The target is an adhesin domain-containing protein from Larkinella, or possibly one domain of it. The site spans several strands and their loops, where aromatic side chains lie among charged ones.

Target sequence: MKTLLFLLTFVTISTLAQTRLQVVTKTVEKELAYSVGQRVNLTAQKADITIKGWSKTTVLVRLKLIAKHPEREVAERELGYLNYDIQTRNNVIDLSNRFTIPQRAGAIKGNLKAVYEIWVPTRCAISLQNTFGDVSLSDLAGDTSLKVEFGKLSISNLNGKTTVVSDYGDIDATELGGFFTIKAEKAEITLRDLSGNGTIQSRYGKLSIQPVAGLTALTVQAARTEVFLYPKRLDDFQYEIETTFSTIQVPELYSGHLSASRRRFRYASNGSKGTISVTNSYSPVIIQPSVGGVTLAK

Starting sequence of the 77-residue helical minibinder: MSTKKEIAKEAGVVMKEVYAKFKDKLSDEEIINLVLKILKEKLKDDPLFQKLLKKGLIKSSLSEIYFNGADVNTVFS

Predicted complex (target, then binder):
Amino acid sequence: MKTLLFLLTFVTISTLAQTRLQVVTKTVEKELAYSVGQRVNLTAQKADITIKGWSKTTVLVRLKLIAKHPEREVAERELGYLNYDIQTRNNVIDLSNRFTIPQRAGAIKGNLKAVYEIWVPTRCAISLQNTFGDVSLSDLAGDTSLKVEFGKLSISNLNGKTTVVSDYGDIDATELGGFFTIKAEKAEITLRDLSGNGTIQSRYGKLSIQPVAGLTALTVQAARTEVFLYPKRLDDFQYEIETTFSTIQVPELYSGHLSASRRRFRYASNGSKGTISVTNSYSPVIIQPSVGGVTLAK
Amino acid sequence: MSTKKEIAKEAGVVMKEVYAKFKDKLSDEEIINLVLKILKEKLKDDPLFQKLLKKGLIKSSLSEIYFNGADVNTVFS
């Protein structure tokens, strides 16, 4: 069996009774054959995207194109501006959507978006770009490359090689591990239960990190970014932290390991294993263990 | 030159804030118009912004960013 492909396409017209909006949709579903070594490449715009790993050996794509407007005729017309492509070419499963707005149409009157729900084998590699929409990835162990702008990126249980570039998009990750690289600007980044090995570059943002024992190495290169480290116990890690034009804050018990200017913190206890290295400028670095310290409000 | 960087910086920040707050409440055109309204006030004294605004190039650039993924850092050049 060389390719398992079935296509389900239907057009659904629905009305949101509470808002007096007319909602017009086009739904596409494709189950695609997958061979080890293939990757999924998603080039999206104005899309809400969910990608989940699963135990099956195929790739399932559900795409919903949505237009909303109080007048049904406008919603139906503007749905026609949404285009998509789903193709397998050699080793790549290519997914894309775009807007083709006729020049004579004038301003868009409704609200247009795409919604993806995608399931892939857990080792499948992913390359994804999106602007203006929320992206969620979970339960993946392959290589993942993400470029997102103007939307929230949510990650749960990614343990392969993960690369993220975000501009103007906040990042919320739980159980990110393996190898990771994050480059962000104008972003608030929250990483819970962080493990593995990686690098974070951030400018003009906020970075909150809760590392766990499986974190072996973390390097943060930041500027104008508030950096918060929330280890369970401060003694769980080795620290090499430096700031310029700002200070480092640690619990009083550990203040003896700060430089006189409070711009350098170097600390390891007997038995510390993972390393956390931070360089920052024009913003503080704050270490607040949950045991023997004050935890931040949610 | 520095003025183009200021326009790009303000556009990116305002677009992020407006989109995050209003993506489920306003139409796409209303979001673009709200961004434009805020930028008009923030950059009212910027001569390059006023020149581009008069030519309609601010709104068209916001639309290119919003619908076509144009790079906010270069679209106003």
């Amino acid at each position: 069996m060389k390719t398992l492909l079935f296509l389900l396409t239907f057009v659904t017209i629905s009305t949101l009774a509470q808002t007096r909006l007319q909602v017009v949709t086009k739904t596409v579903e494709k189950e695609l054959a997958y061979s080890v070594g293939q990757r999924v490449n998603l080039t999206a715009q104005k899309a809400d995207i969910t990608i989940k790993g699963w135990s099956k050996t195929t790739v399932l794509v559900r795409l919903k194109l949505i237009a909303k407007h109080p007048e049904r005729e406008v919603a139906e017309r503007e749905l026609g501006y949404l285009n998509y492509d789903i193709q397998t070419r050699n080793n790549v499963i290519d997914l894309s959507n775009r807007f083709t707005i006729p020049q004579r149409a004038g301003a868009i009157k409704g609200n247009l978006k795409a919604v993806y729900e995608i399931w892939v084998p857990t080792r499948c590699a992913i390359s994804l770009q999106n602007t203006f929409g929320d992206v969620s990835l979970s339960d993946l162990a392959g290589d993942t490359s993400l470029k997102v702008e103007f939307g929230k990126l949510s990650i749960s249980n990614l343990n392969g090689k993960t690369t993220v570039v975000s501009d103007y998009g906040d990042i919320d990750a739980t159980e990110l591990g393996g190898f990771f690289t994050i480059k962000a600007e104008k972003a608030e980044i929250t990483l819970r239960d962080l493990s593995g090995n990686g690098t974070i570059q951030s400018r003009y943002g906020k970075l909150s990190i809760q590392p766990v024992a499986g974190l072996t190495a973390l390097t943060v290169q930041a500027a104008r970014t508030e950096v918060f480290l929330y280890p369970k116990r401060l003694d769980d890690f080795q620290y090499e932290i430096e700031t310029t034009f700002s200070t480092i804050q640690v619990p009083e018990l550990y203040s003896g390991h700060l430089s006189a200017s409070r711009r350098r913190f170097r600390y390891a206890s007997n038995g510390s294993k993972g390393t956390i290295s931070v360089t920052n400028s024009y913003s503080p670095v704050i270490i607040q263990p949950s045991v023997g310290g004050v935890t931040l409000a949610k | 030159m520095s003025t183009k960087k200021e326009i790009a910086k303000e556009a990116g920040v305002v677009m992020k804030e407006v989109y995050a707050k209003f993506k489920d409440k306003l139409s796409d055109e209303e979001i673009i118009n709200l961004v434009l309204k805020i930028l008009k006030e923030k950059l009212k004294d910027d001569p390059l912004f006023q020149k581009l605004l008069k030519k309609g190039l601010i709104k068209s650039s916001l639309s290119e960013i919003y619908f076509n993924g144009a790079d906010v850092n270069t679209v106003f050049s």

All structures and outcomes here come from computation, so they are plausible predictions that no measurement has checked. Each mutant is compared with the parent sequence, the best design up to that point.

## Position 65

What does I65→V do in binder helix 4? Predicted affinity is higher, and this mutant becomes the parent sequence. Both side chains rest against target F132, so that contact does not explain the gain. Elsewhere, binder N73 gains a hydrogen bond to target D167, which may help, although binder D71 also approaches that like charge.

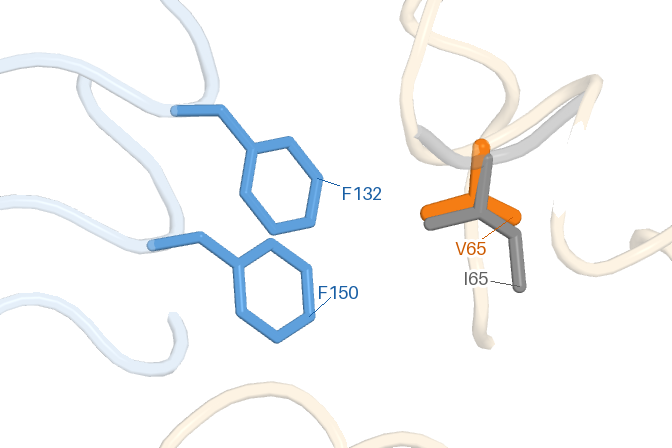
I65→V beside target F132 and F150, with the old side chain gray, the new one orange and target residues blue. Throughout, dashed lines are the polar contacts of just the one model drawn; the discussion ignores those that don't recur across predictions.

## Position 29

How does E29→L fare in helix 2? Predicted affinity is about the same, so glutamate stays. It only grazes target I108, K109 and G110, whereas leucine leans on A107, an exchange that seems to count for little.

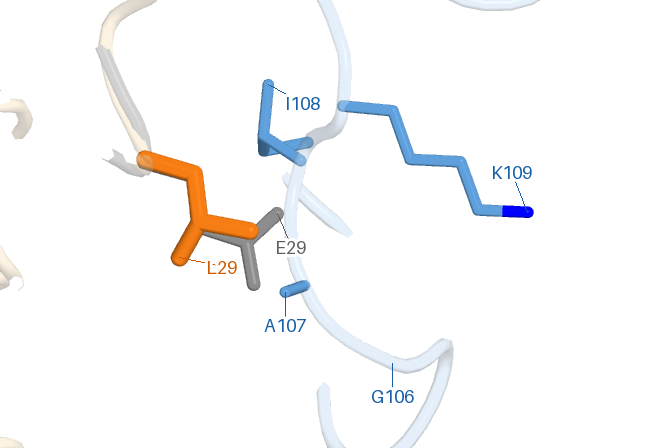
E29→L beside target G106, A107, I108 and K109.

## Leucine at 16

What follows from K16→L in helix 1? The substitution is predicted to impair binding and is dropped. Leucine still lies against target F150 and Y168, but lacks lysine's salt bridge to D170 and hydrogen bond to the K186 backbone. The charged tip probably supplies something that hydrocarbon alone cannot.

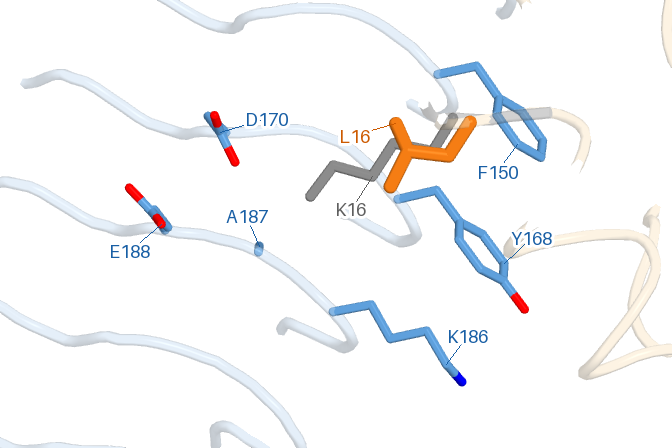
K16→L with target F150, Y168, D170 and K186.

## Arginine at 9

Does K9→R in helix 1 matter? It is computed to be neutral and is not kept. Lysine skims target Y168, K186 and Y204. The mutant gains a backbone hydrogen bond with Y168 but puts positive charge near K186, and the two effects may cancel.

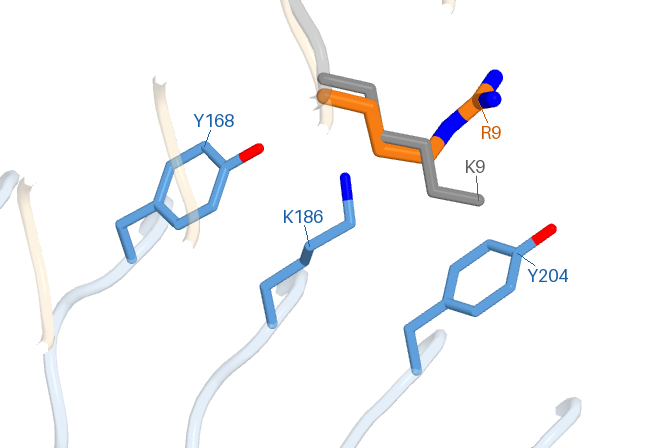
K9→R with target Y168, K186 and Y204.

## Tyrosine at 16

What about an aromatic ring, with K16→Y? Predicted affinity is lower, and lysine stays. Tyrosine meets target F150, Y168 and G169 but, like leucine, loses the links to D170 and K186, the likely common cause. Contacts from binder M15 to target F150 and binder N73 to target D167 also disappear.

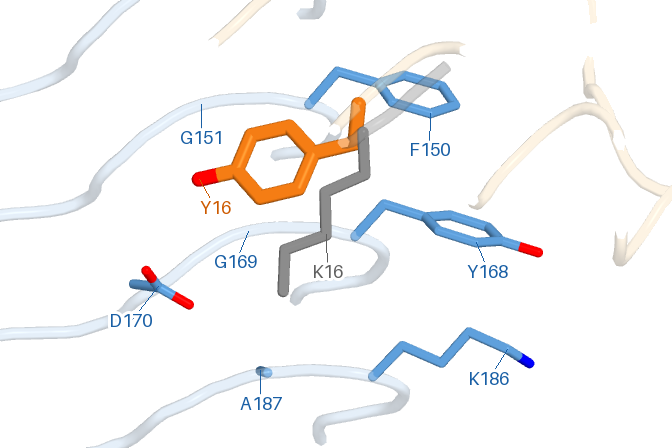
K16→Y among target F150, Y168, G169, D170 and K186.

## Positions 26 and 73

How do the loop substitutions L26→E/N73→K compare? Predicted binding is essentially unchanged, and neither is kept. Binder K73 replaces a hydrogen bond to target D167 with salt bridges to D167 and E185, while binder position 26 loses its backbone hydrogen bond to target N111. A gain may offset a loss, but the pair cannot establish that.

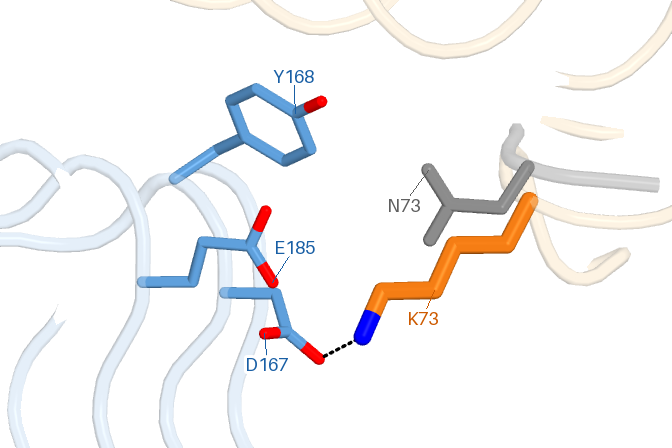
N73→K with target D167, Y168 and E185.

## Positions 13 and 72

What happens with V13→G/V72→R, in helix 1 and a loop? This mutant is computed to be unfavorable and is set aside. Glycine gives up valine's contact with target K186 and may loosen the helix. Arginine keeps target Y168 and pairs with D167, but loses F150. Binder Y19 and V65 each lose an interaction with target F132 as well. Neither substitution can be blamed alone.

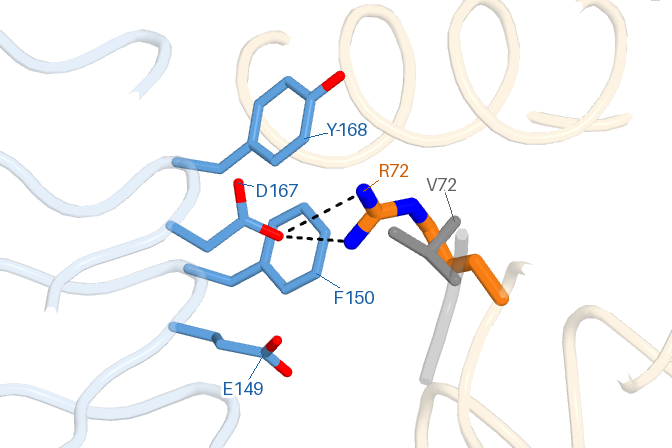
V72→R with target E149, F150, D167 and Y168.

## Positions 19 and 53

Where does Y19→F/L53→D lead? The pair is predicted to improve binding, and both join the parent sequence. In helix 1, phenylalanine gives up tyrosine's hydrogen bonds to the backbone of target F132 and G133, yet nestles against both residues and F150. The hydroxyl thus seems dispensable, perhaps because its bonds scarcely repay the cost of leaving water. Position 53, in helix 3, has no lasting target contact before or after, but an indirect contribution cannot be excluded.

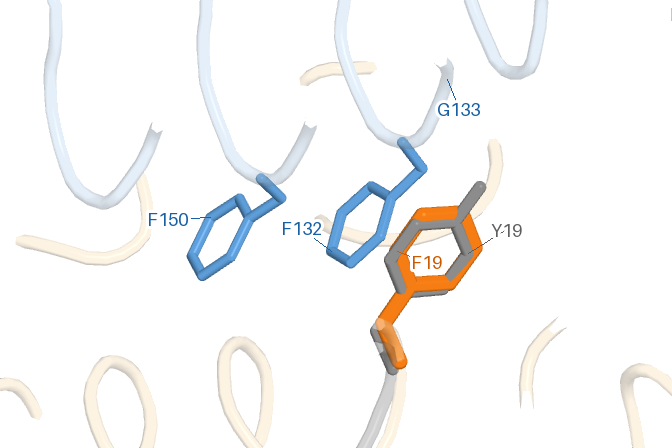
Y19→F with target F132, G133 and F150.

## Glutamate at 9

What if K9→E reverses a charge? Predicted affinity holds level, and the parent sequence stands. Where lysine made only glancing contacts, the mutant gains a backbone hydrogen bond with target Y168 but approaches the negative E185. As with arginine, a new bond comes with a nearby like charge.

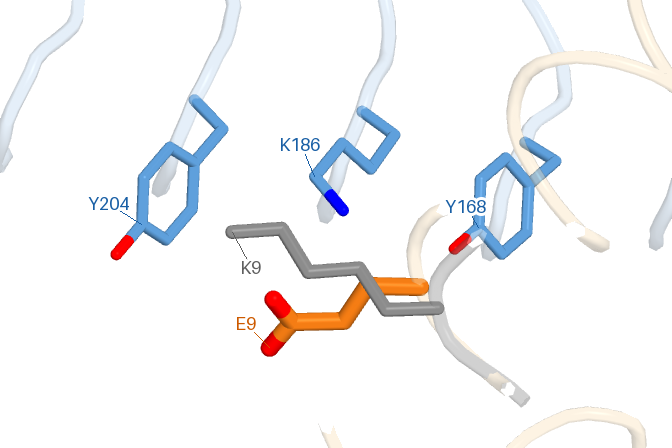
K9→E with target Y168, K186 and Y204.

## Positions 65 and 67

How does helix 4 take V65→S/F67→L? Predicted affinity is far lower, and the mutant is discarded. Serine hardly reaches target F132, which valine covered. Leucine retains target K46 and F99 but loses the ring's contacts with I101 and I108. Lost nonpolar contact probably outweighs the interactions gained elsewhere, though each substitution's share is unknown.

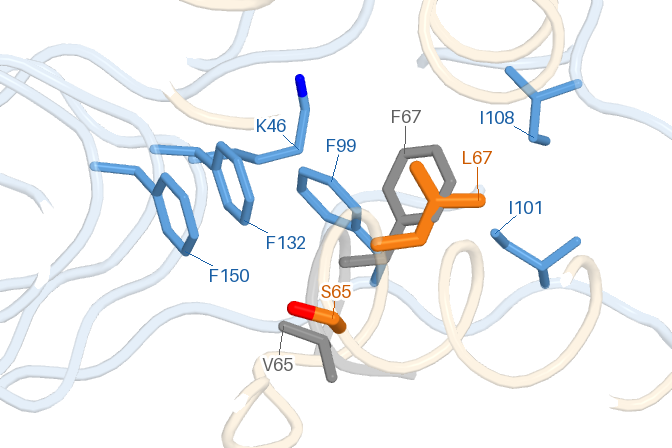
V65→S/F67→L with target K46, F99, I101, I108 and F132.

## Positions 27 and 29

What comes of S27→N/E29→M, around the start of helix 2? The computed effect is negligible, so neither is adopted. Asparagine hydrogen-bonds to the target K109 backbone and sits against G110, while methionine meets I108. The old side chains only brushed this loop, so closer contact need not bring a benefit.

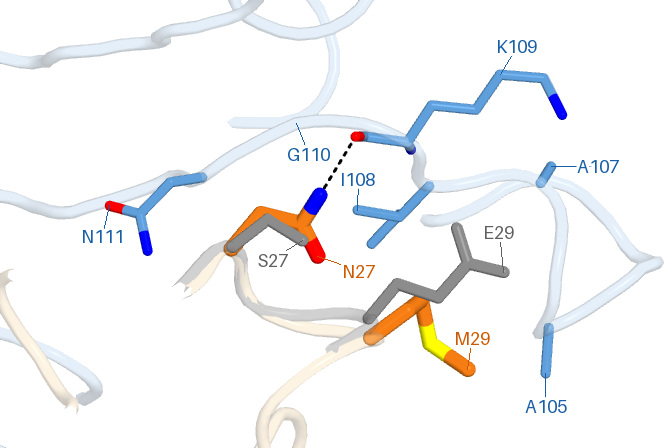
S27→N/E29→M with target I108, K109, G110 and N111.

## Positions 17 and 70

Does E17→K/A70→V shift anything? Modelled binding stays much the same, and the parent sequence is retained. These helix 1 and loop positions make no consistent target contact in either form, which probably explains their tolerance.

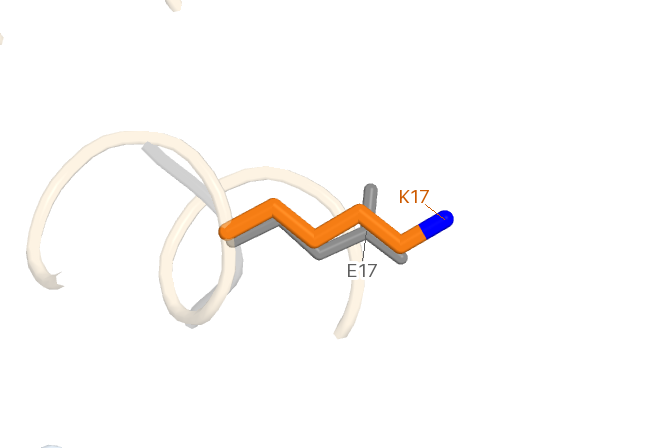
E17→K, with no target residue near enough to draw.

## Methionine at 19

What is the effect of F19→M? It is computed to be strongly unfavorable, so phenylalanine remains. Methionine keeps target F132 but loses G133 and F150, and new contacts elsewhere do not compensate. Since tyrosine and phenylalanine both span F132 and F150, a broad, flat ring appears to fit better than a flexible chain.

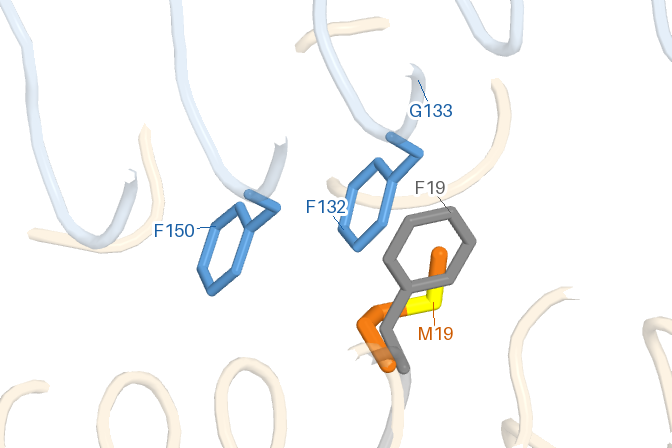
F19→M with target F132, G133 and F150.

## Positions 28 and 66

How does D28→S/Y66→H fare, in helices 2 and 4? It is predicted to impair binding severely and is rejected. In the parent sequence both residues hold target K46, D28 by a salt bridge and Y66 by a hydrogen bond. D28 also bonds to target G110, N111 and L112, while Y66 lies against F132. The mutant cannot be placed reliably, so its contacts are unknown. Disruption of this network is a reasonable inference, though either substitution or both could be responsible.

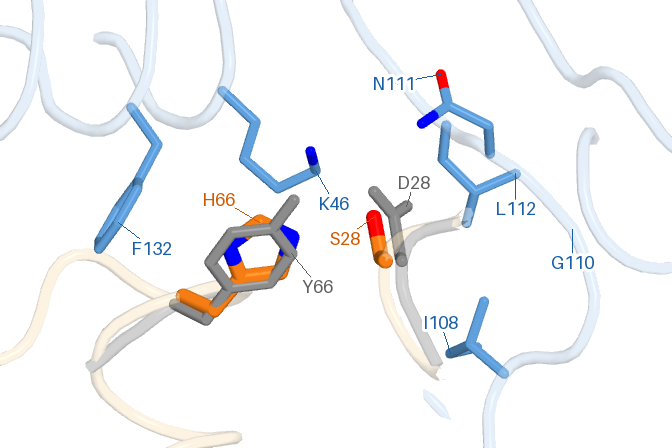
D28→S/Y66→H laid onto the parent's pose, with target K46, G110, N111, L112 and F132.

## The resulting design

The best design overall carries Y19→F/L53→D/I65→V. Its predicted affinity is higher than the starting design's, and its interface is modelled with confidence.

Final sequence: MSTKKEIAKEAGVVMKEVFAKFKDKLSDEEIINLVLKILKEKLKDDPLFQKLDKKGLIKSSLSEVYFNGADVNTVFS

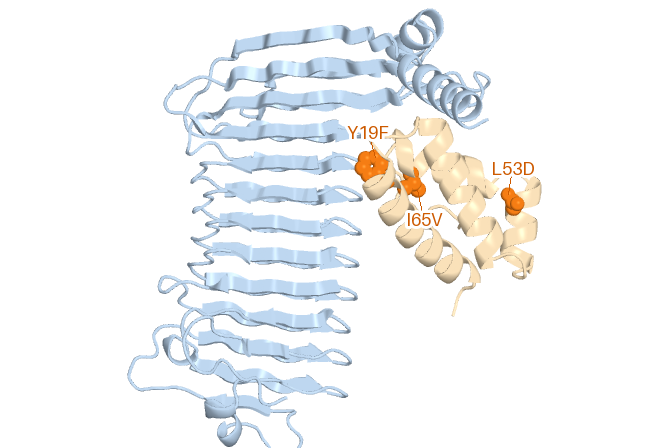
The final complex, with the target pale blue, the binder pale orange and the side chains from Y19→F/L53→D/I65→V as orange spheres.

What, then, does this target want? The predictions favor nonpolar cover for its F132, F150 and Y168, provided by an aromatic ring at binder position 19 and valine at 65, with support from M15 and V72. They also favor keeping binder F67 against target F99, I101 and I108. The preferred polar anchors are lysine at 16 for target D170, and aspartate at 28 with tyrosine at 66 for target K46.

The changes to avoid are removing the charge at binder position 16 or the ring at 19 and, on the evidence of paired substitutions, shrinking 65 and 67, replacing 28 and 66, or exchanging the valines at 13 and 72 for glycine and arginine. Added contacts at binder positions 9, 27 and 29 bring no clear predicted gain.